# Designing a minibinder against leptin-B

Leptin-B from Percomorphaceae, a large group of bony fishes, belongs to the leptin family of hormones. The site studied here is a largely hydrophobic surface formed by two loops and the helices next to them.

Target sequence: MYMPLALVYASFLTLPASTSPATKGNVIQIQVHNIVNLAQTTVAHIRKLRMQLLMAPPIEITTPPIKGLASFSHYLKHLDNELQSPDTDLLSQIQADVSSLDGKVQSLGLMMNCPFQPRPTAEVSRFLFPDIHHYWTIAKVENYLESLHLNRDKLKVC

The starting binder has 63 residues and meets the site with two helices.

Starting sequence: MRRRRRRRREKRELLERLLRQIKRYEELKNSDLSPEERRNLKNEEKDYEIAKFVAEQLKKELQ

Folding the sequences together gives this model.
């Protein structure tokens, strides 16, 4: 009696139709699929930007491994912080993509009850070449997200 | 059509910013710098080389 009401409240707040273990697993699969698809779209937008500017991607970029949803969320928030204060419309699509991706990851983390670290505070940076800094950040985003489809299972665990 | 004109304007604006940033770096490099200022400028050298490369590519595309 009382347990069905608690399940209904949880459904109402976060889940579409049901909170049973099998249905929750299906919702997690769908959300992971959506996250991977948005990541692939983001990479496509970055590649399109590079073609429009005739810029080669840097070959020295390394990014941390994806160990789980929490580690993915943490690095994604660092990248989102680095994309703040864009100077051009060329960057605004990428910033919007990363912000949307962060939102989807946050929602999945809440549904999975993952312990996420607090969002890191953005540091004020003073660079002689702020446009080049954004170029490095975009390259990090591309490199990090390009491998995500090979790490789908990592997004299903905290 | 409007999308192409906006993108070309954005590329021109980027090129203009990069050229000003490159000029500023070169002015600093040729000035009397304290040891700390010289160290800070050296930390920008990699970005300076990339800025020159990107500016050259934008020049070719816009001309």
């Amino acid at each position: 009696m009382y347990m069905p009401l608690a399940l209904v409240y949880a459904s109402f707040l976060t889940l579409p139709a049901s909170t049973s273990p099998a249905t929750k697993g299906n919702v997690i699969q769908i959300q992971v699929h959506n996250i991977v698809n948005l990541a692939q779209t983001t990479v496509a937008h970055i590649r399109k930007l590079r073609m429009q500017l005739l810029m080669a991607p840097p070959i020295e970029i390394t990014t941390p491994p994806i160990k789980g949803l929490a580690s993915f969320s943490h690095y994604l928030k660092h990248l989102d912080n680095e994309l703040q204060s864009p100077d051009t419309d060329l960057l605004s699509q990428i910033q919007a993509d990363v912000s949307s991706l962060d939102g989807k990851v946050q929602s999945l983390g809440l549904m999975m009850n993952c312990p996420f670290q607090p969002r890191p505070t953005a540091e004020v940076s003073r660079f002689l070449f702020p446009d080049i800094h954004h170029y490095w950040t975009i390259a990090k985003v591309e490199n990090y997200l390009e491998s995500l489809h090979l790490n789908r299972d990592k997004l299903k665990v905290c | 059509m409007r999308r192409r004109r906006r993108r070309r304007r954005e590329k021109r604006e980027l090129l203009e910013r990069l050229l000003r940033q490159i000029k500023r770096y070169e002015e600093l490099k040729n000035s009397d710098l304290s040891p700390e200022e010289r160290r800070n400028l050296k930390n920008e050298e990699k970005d300076y080389e990339i800025a020159k490369f990107v500016a050259e590519q934008l020049k070719k595309e816009l001309q």

All structures and outcomes here come from computer modelling, not from experiment. Each candidate mutates the best design so far and is compared with it.

## Around the target's Phe129 and Asp131

Problem: What does Y25F, in the binder's first helix, do?

Solution: Predicted binding is essentially unchanged, so the starting design stays. Tyr25 and its replacement both rest against the target's Phe129, suggesting that the hydroxyl adds little.

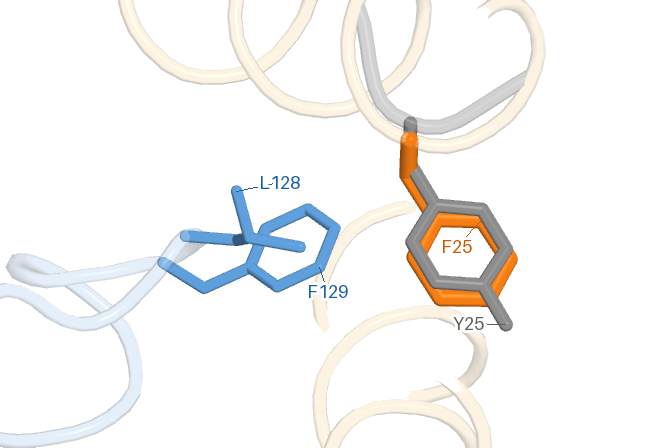
Y25F near the target's Leu128 and Phe129, with the old side chain gray, the new one orange and target residues blue. Dashes in these pictures mark polar contacts in a single prediction; the discussion ignores those that don't recur across predictions.

Problem: How does Y48L, in the second helix, fare?

Solution: It ranks about level and is not kept. Leucine takes over tyrosine's contact with the target's Phe129, so an aromatic ring seems unnecessary here.

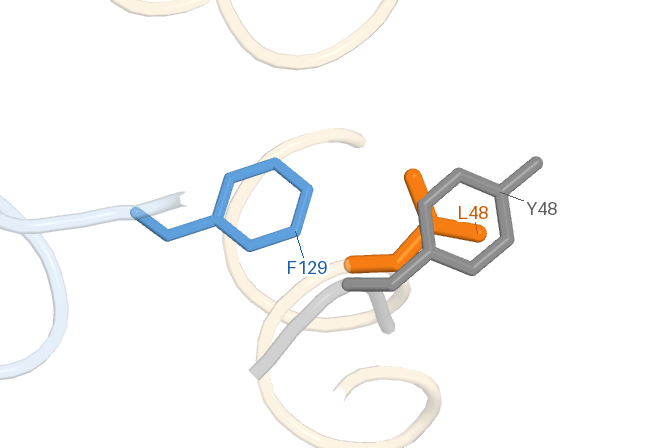
Y48L beside the target's Phe129.

Problem: What follows from combining L14V, Q21E and E61D?

Solution: No real change is predicted, and none is kept. The shorter Val14 only grazes the target's Asp131, which leucine lay against, and Leu90. Glu21 stays on the target's Phe129 but loses the Pro130 contact and trades a hydrogen bond to Asp131 for a nearby like charge. Asp61 still touches the target's Leu54.

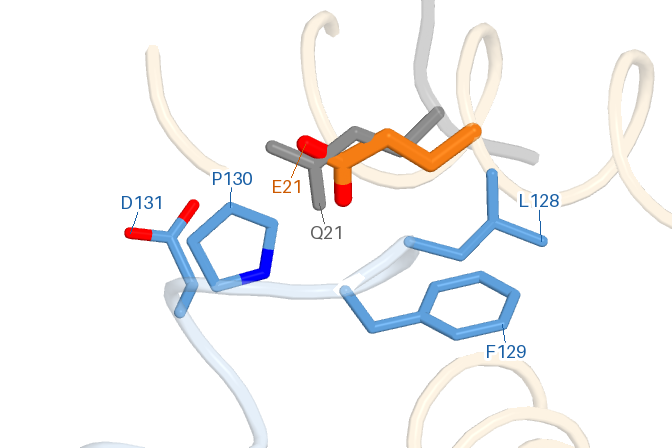
Q21E with the target's Leu128, Phe129, Pro130 and Asp131.

## The start of the binder's first helix

Problem: What does the charge reversal R6D do?

Solution: The modelled interface holds steady, and Arg6 stays. Arginine only brushes the target's Asp89, and aspartate makes no lasting contact, as fits a peripheral position.

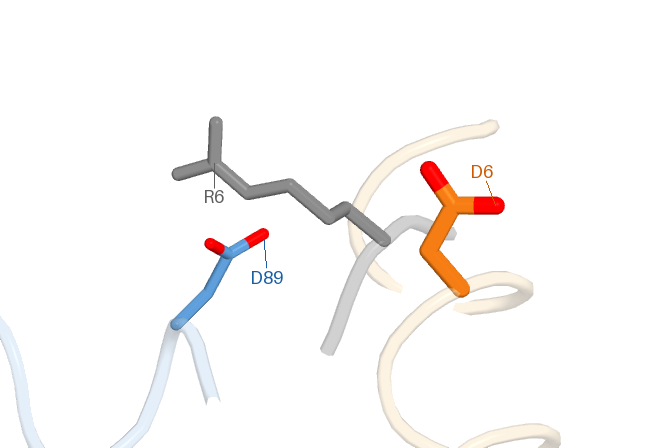
R6D near the target's Asp89.

Problem: How does K11I compare?

Solution: It is predicted to be neutral and is set aside. Both side chains lean on the target's Leu53; lysine's hydrocarbon stem may already supply what isoleucine offers.

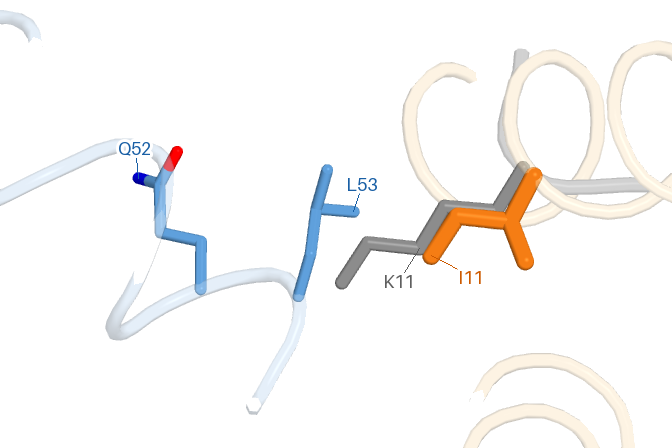
K11I with the target's Gln52 and Leu53.

## The target's Phe129 to Trp136 patch

Problem: What happens with D47F, in the second helix?

Solution: It is expected to enhance affinity and becomes the best design so far. Asp47 touches the target's Phe129 and Ile132 and hydrogen-bonds to Trp136. Phenylalanine gives up that bond but packs against these residues and His133, while the binder's Glu44 gains a hydrogen bond to the target's Leu128 backbone. A ring probably suits this hydrophobic patch better than a charge that is costly to strip of water.

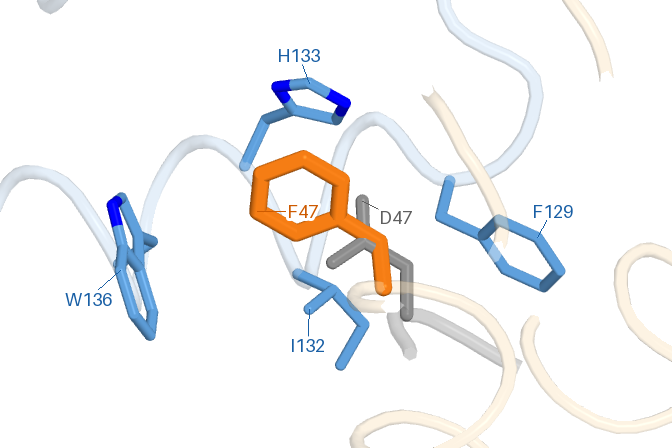
D47F among the target's Phe129, Ile132, His133 and Trp136.

Problem: What does Q21E do alone, with Phe47 in place?

Solution: The ranking hardly moves, so Gln21 stays. Glutamate again keeps the target's Phe129, loses Pro130 and replaces the Asp131 hydrogen bond with a like charge. The binder's Glu44 also loses its new bond. The contacts do not explain why this costs so little.

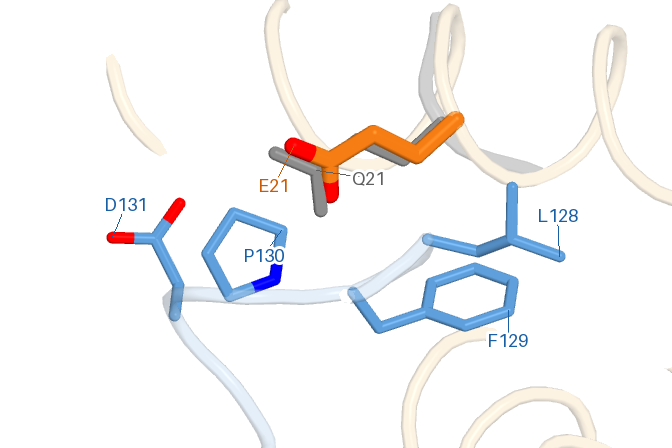
Q21E beside the target's Leu128, Phe129, Pro130 and Asp131.

Problem: What do L41Y, F47H and F53I do together in the second helix?

Solution: They give a predicted gain and are all carried forward. His47 keeps the target's Phe129, Ile132 and Trp136 but leaves His133. Tyr41 loses leucine's faint contact with the target's Leu128, and Ile53 replaces phenylalanine on the target's Pro58.

In the first helix, Arg7 moves from packing on the target's Gln52 to hydrogen-bonding with its Gln52 and Leu53 backbone and touching its Leu54. The binder's Lys11 leaves that Leu53, and Gln21 loses its bond to the target's Asp131. No single mutation can be credited.

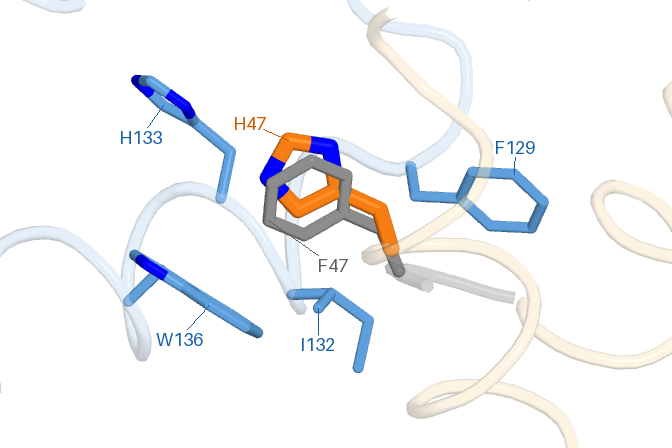
F47H with the target's Phe129, Ile132, His133 and Trp136.

Problem: How does the combination E44F, H47I and I50W fare?

Solution: The modelled interface deteriorates sharply, and the mutations are dropped. Phe44 touches the target's Leu128 and Phe129 but cannot form glutamate's hydrogen bonds to their backbone. Ile47 keeps histidine's partners, while Trp50 exchanges the target's Pro57 for Pro58. The binder shifts, and its Arg7 loses its backbone bonds. Added bulk may be responsible, though the effects cannot be separated.

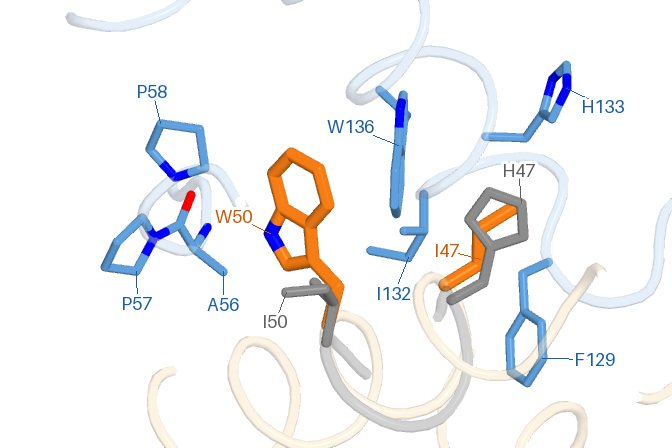
I50W and H47I with the target's Ala56, Pro57, Pro58, Phe129, Ile132, His133 and Trp136.

Problem: What does Q21E do in the design carrying His47?

Solution: Predicted affinity is about the same, and glutamine is retained. Here Gln21 has no hydrogen bond to lose. Both residues touch the target's Phe129, and glutamate's closeness to Asp131 appears tolerated.

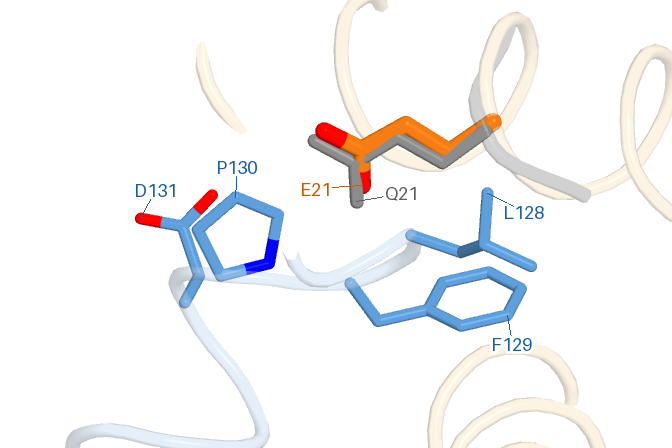
Q21E near the target's Leu128, Phe129, Pro130 and Asp131.

## Between the target's Pro57 and Trp136

Problem: What is the effect of V54A, in the second helix?

Solution: It is predicted to improve binding and is adopted. Val54 touches the target's Met55 and Pro57, whereas alanine touches only Pro57. Less contact does not itself explain a gain; the smaller residue may let the helix settle better, and alanine favors helices more than valine does.

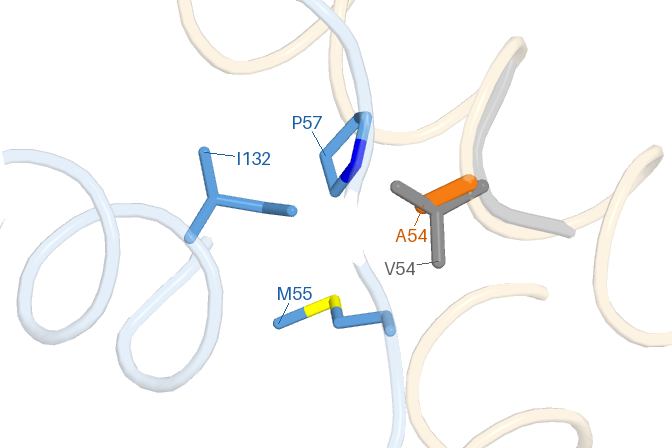
V54A with the target's Met55, Pro57 and Ile132.

Problem: What results from S31A, in the binder's loop, with H47F and I50L?

Solution: This candidate ranks lower and is discarded. Position 31 has no stable target contact either way. Phe47 adds the target's His133 and Trp136, and the binder's Glu44 bonds to His133. However, Leu50 loses the target's Pro57 and Ile59, and the binder's Ala54 also leaves Pro57. Losing hold of that loop may outweigh the additions.

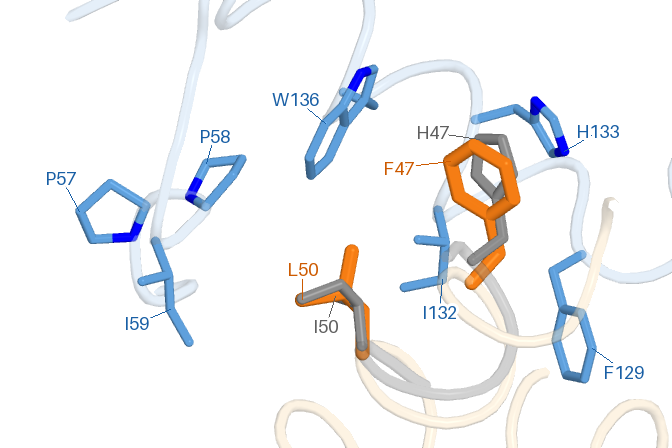
H47F and I50L with the target's Pro57, Pro58, Ile59, Phe129, Ile132, His133 and Trp136.

Problem: How do R7D, K46M and H47N fare together?

Solution: They are expected to reduce affinity and are not kept. Asp7 lacks arginine's hydrogen bonds to the target's Gln52 and Leu53 backbone and scarcely reaches Leu54. Met46 stays on the target's Trp136, to which Asn47 adds a hydrogen bond, but the binder's Ala54 leaves the target's Pro57. The lost arginine bonds are a plausible, unisolated cause.

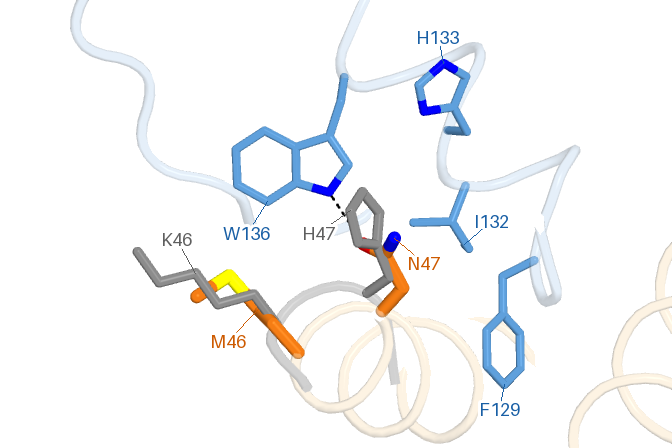
H47N and K46M with the target's Phe129, Ile132, His133 and Trp136.

Problem: What does K46F do alone?

Solution: It brings a large predicted loss, so Lys46 stays. Phenylalanine keeps lysine's contact with the target's Trp136 and adds Ile59, but the binder's Ile50 and Ala54 both come off the target's Pro57. The rigid ring may disturb how that loop sits.

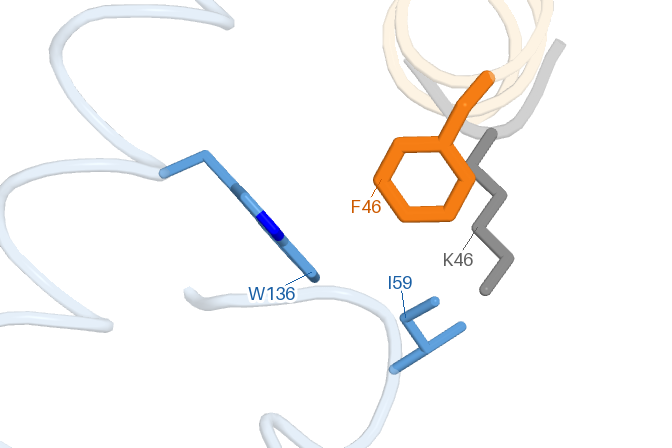
K46F beside the target's Ile59 and Trp136.

## The target's Leu54 and the Ile132 region

Problem: How does E10Q, in the first helix, compare?

Solution: It ranks much the same and is not adopted. Either side chain lies against the target's Leu54, so the charge seems unimportant.

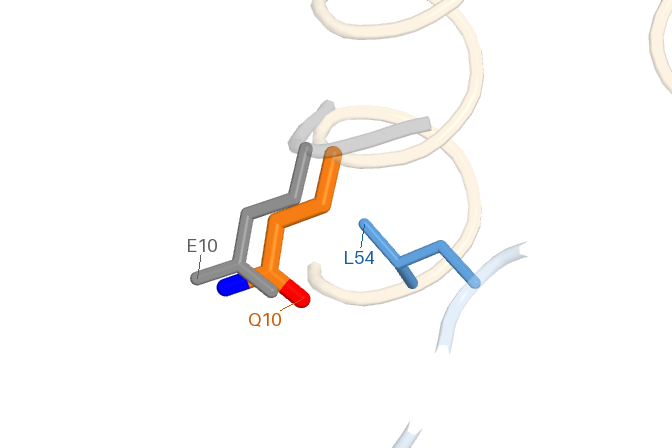
E10Q beside the target's Leu54.

Problem: What does H47I do by itself?

Solution: It is predicted to impair binding, and histidine remains. Isoleucine keeps the target's Phe129 and Ile132 and adds His133 and Trp136, while the binder's Glu44 bonds to His133. These extra contacts do not explain the loss. A flat ring may fit better than a branched side chain.

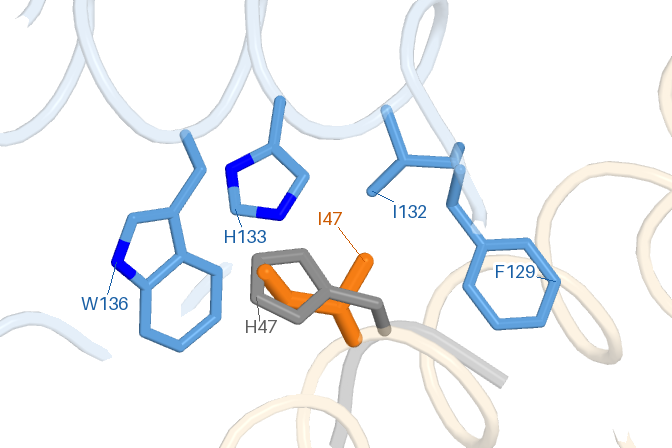
H47I among the target's Phe129, Ile132, His133 and Trp136.

Problem: What follows from L18M, H47D and Q57F?

Solution: The candidate ranks far lower and is dropped. Met18 adds the target's Met55 to leucine's Ile132 contact, and Phe57 loses glutamine's light touch on the target's Ala56 to Pro58. Asp47 hydrogen-bonds to the target's Trp136 but returns a charge to the hydrophobic patch. That may contribute, since D47F alone gave a predicted gain.

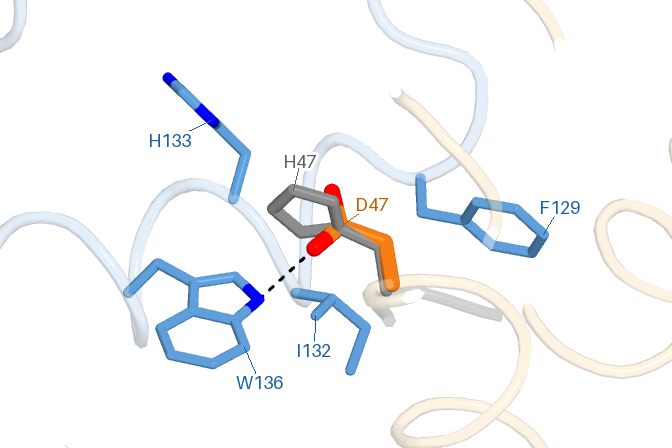
H47D with the target's Phe129, Ile132, His133 and Trp136.

Problem: What do Y41L, K46G and H47L do together?

Solution: A steep loss of affinity is predicted, and none is kept. Leu41 grazes the target's Leu128, and Leu47 adds His133 and Trp136. Gly46 loses lysine's contact with Trp136 and may loosen the helix. The binder's Ile50 and Ala54 slip from the target's Pro57 to its Pro58 and Met55, respectively. Blame cannot be assigned to one mutation.

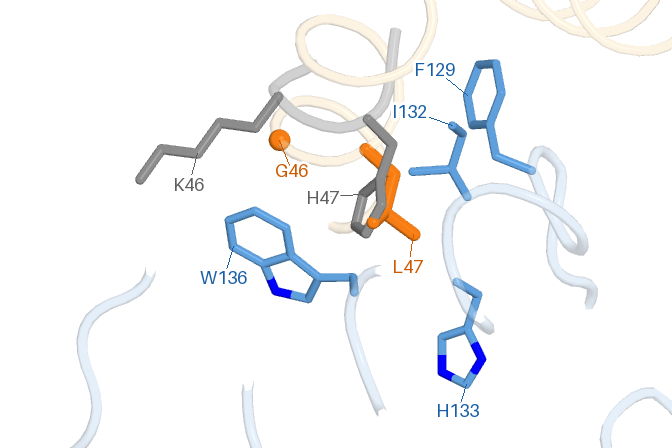
H47L and K46G with the target's Phe129, Ile132, His133 and Trp136.

## What the target wants from a binder

The best design overall is the V54A candidate, which differs from the start by L41Y, D47H, F53I and V54A. It ranks far higher than the start, and its interface is predicted with confidence.

Final sequence: MRRRRRRRREKRELLERLLRQIKRYEELKNSDLSPEERRNYKNEEKHYEIAKIAAEQLKKELQ

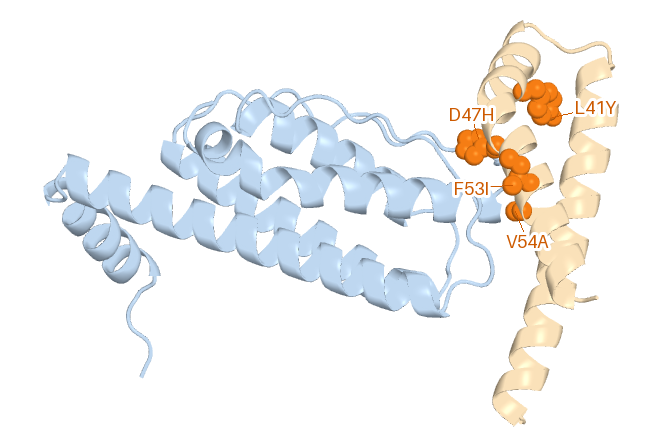
The final complex, with the target pale blue, the binder pale orange and side chains that differ from the start as orange spheres.

The predictions favor covering the target's Phe129 and Ile132 with an uncharged ring at binder position 47, supported by the hydrophobic Leu18, Tyr25, Tyr48 and Ala51. They favor a small residue at binder position 54, with Ile50 and Ile53 against the target's Pro57 to Ile59 loop and Lys46 on its Trp136.

Polar contacts complete the modelled interface: the binder's Arg7 and Glu44 hydrogen-bond to the target's backbone, and Arg17 forms a salt bridge with the target's Asp131, though none is mutated alone. Binder positions 6, 10, 11, 21, 25 and 48 tolerate the substitutions tried.

The predictions argue against phenylalanine at binder position 46 and aspartate or isoleucine at 47. They also suggest avoiding changes that pull the second helix off the target's Pro57, even when these add contacts elsewhere.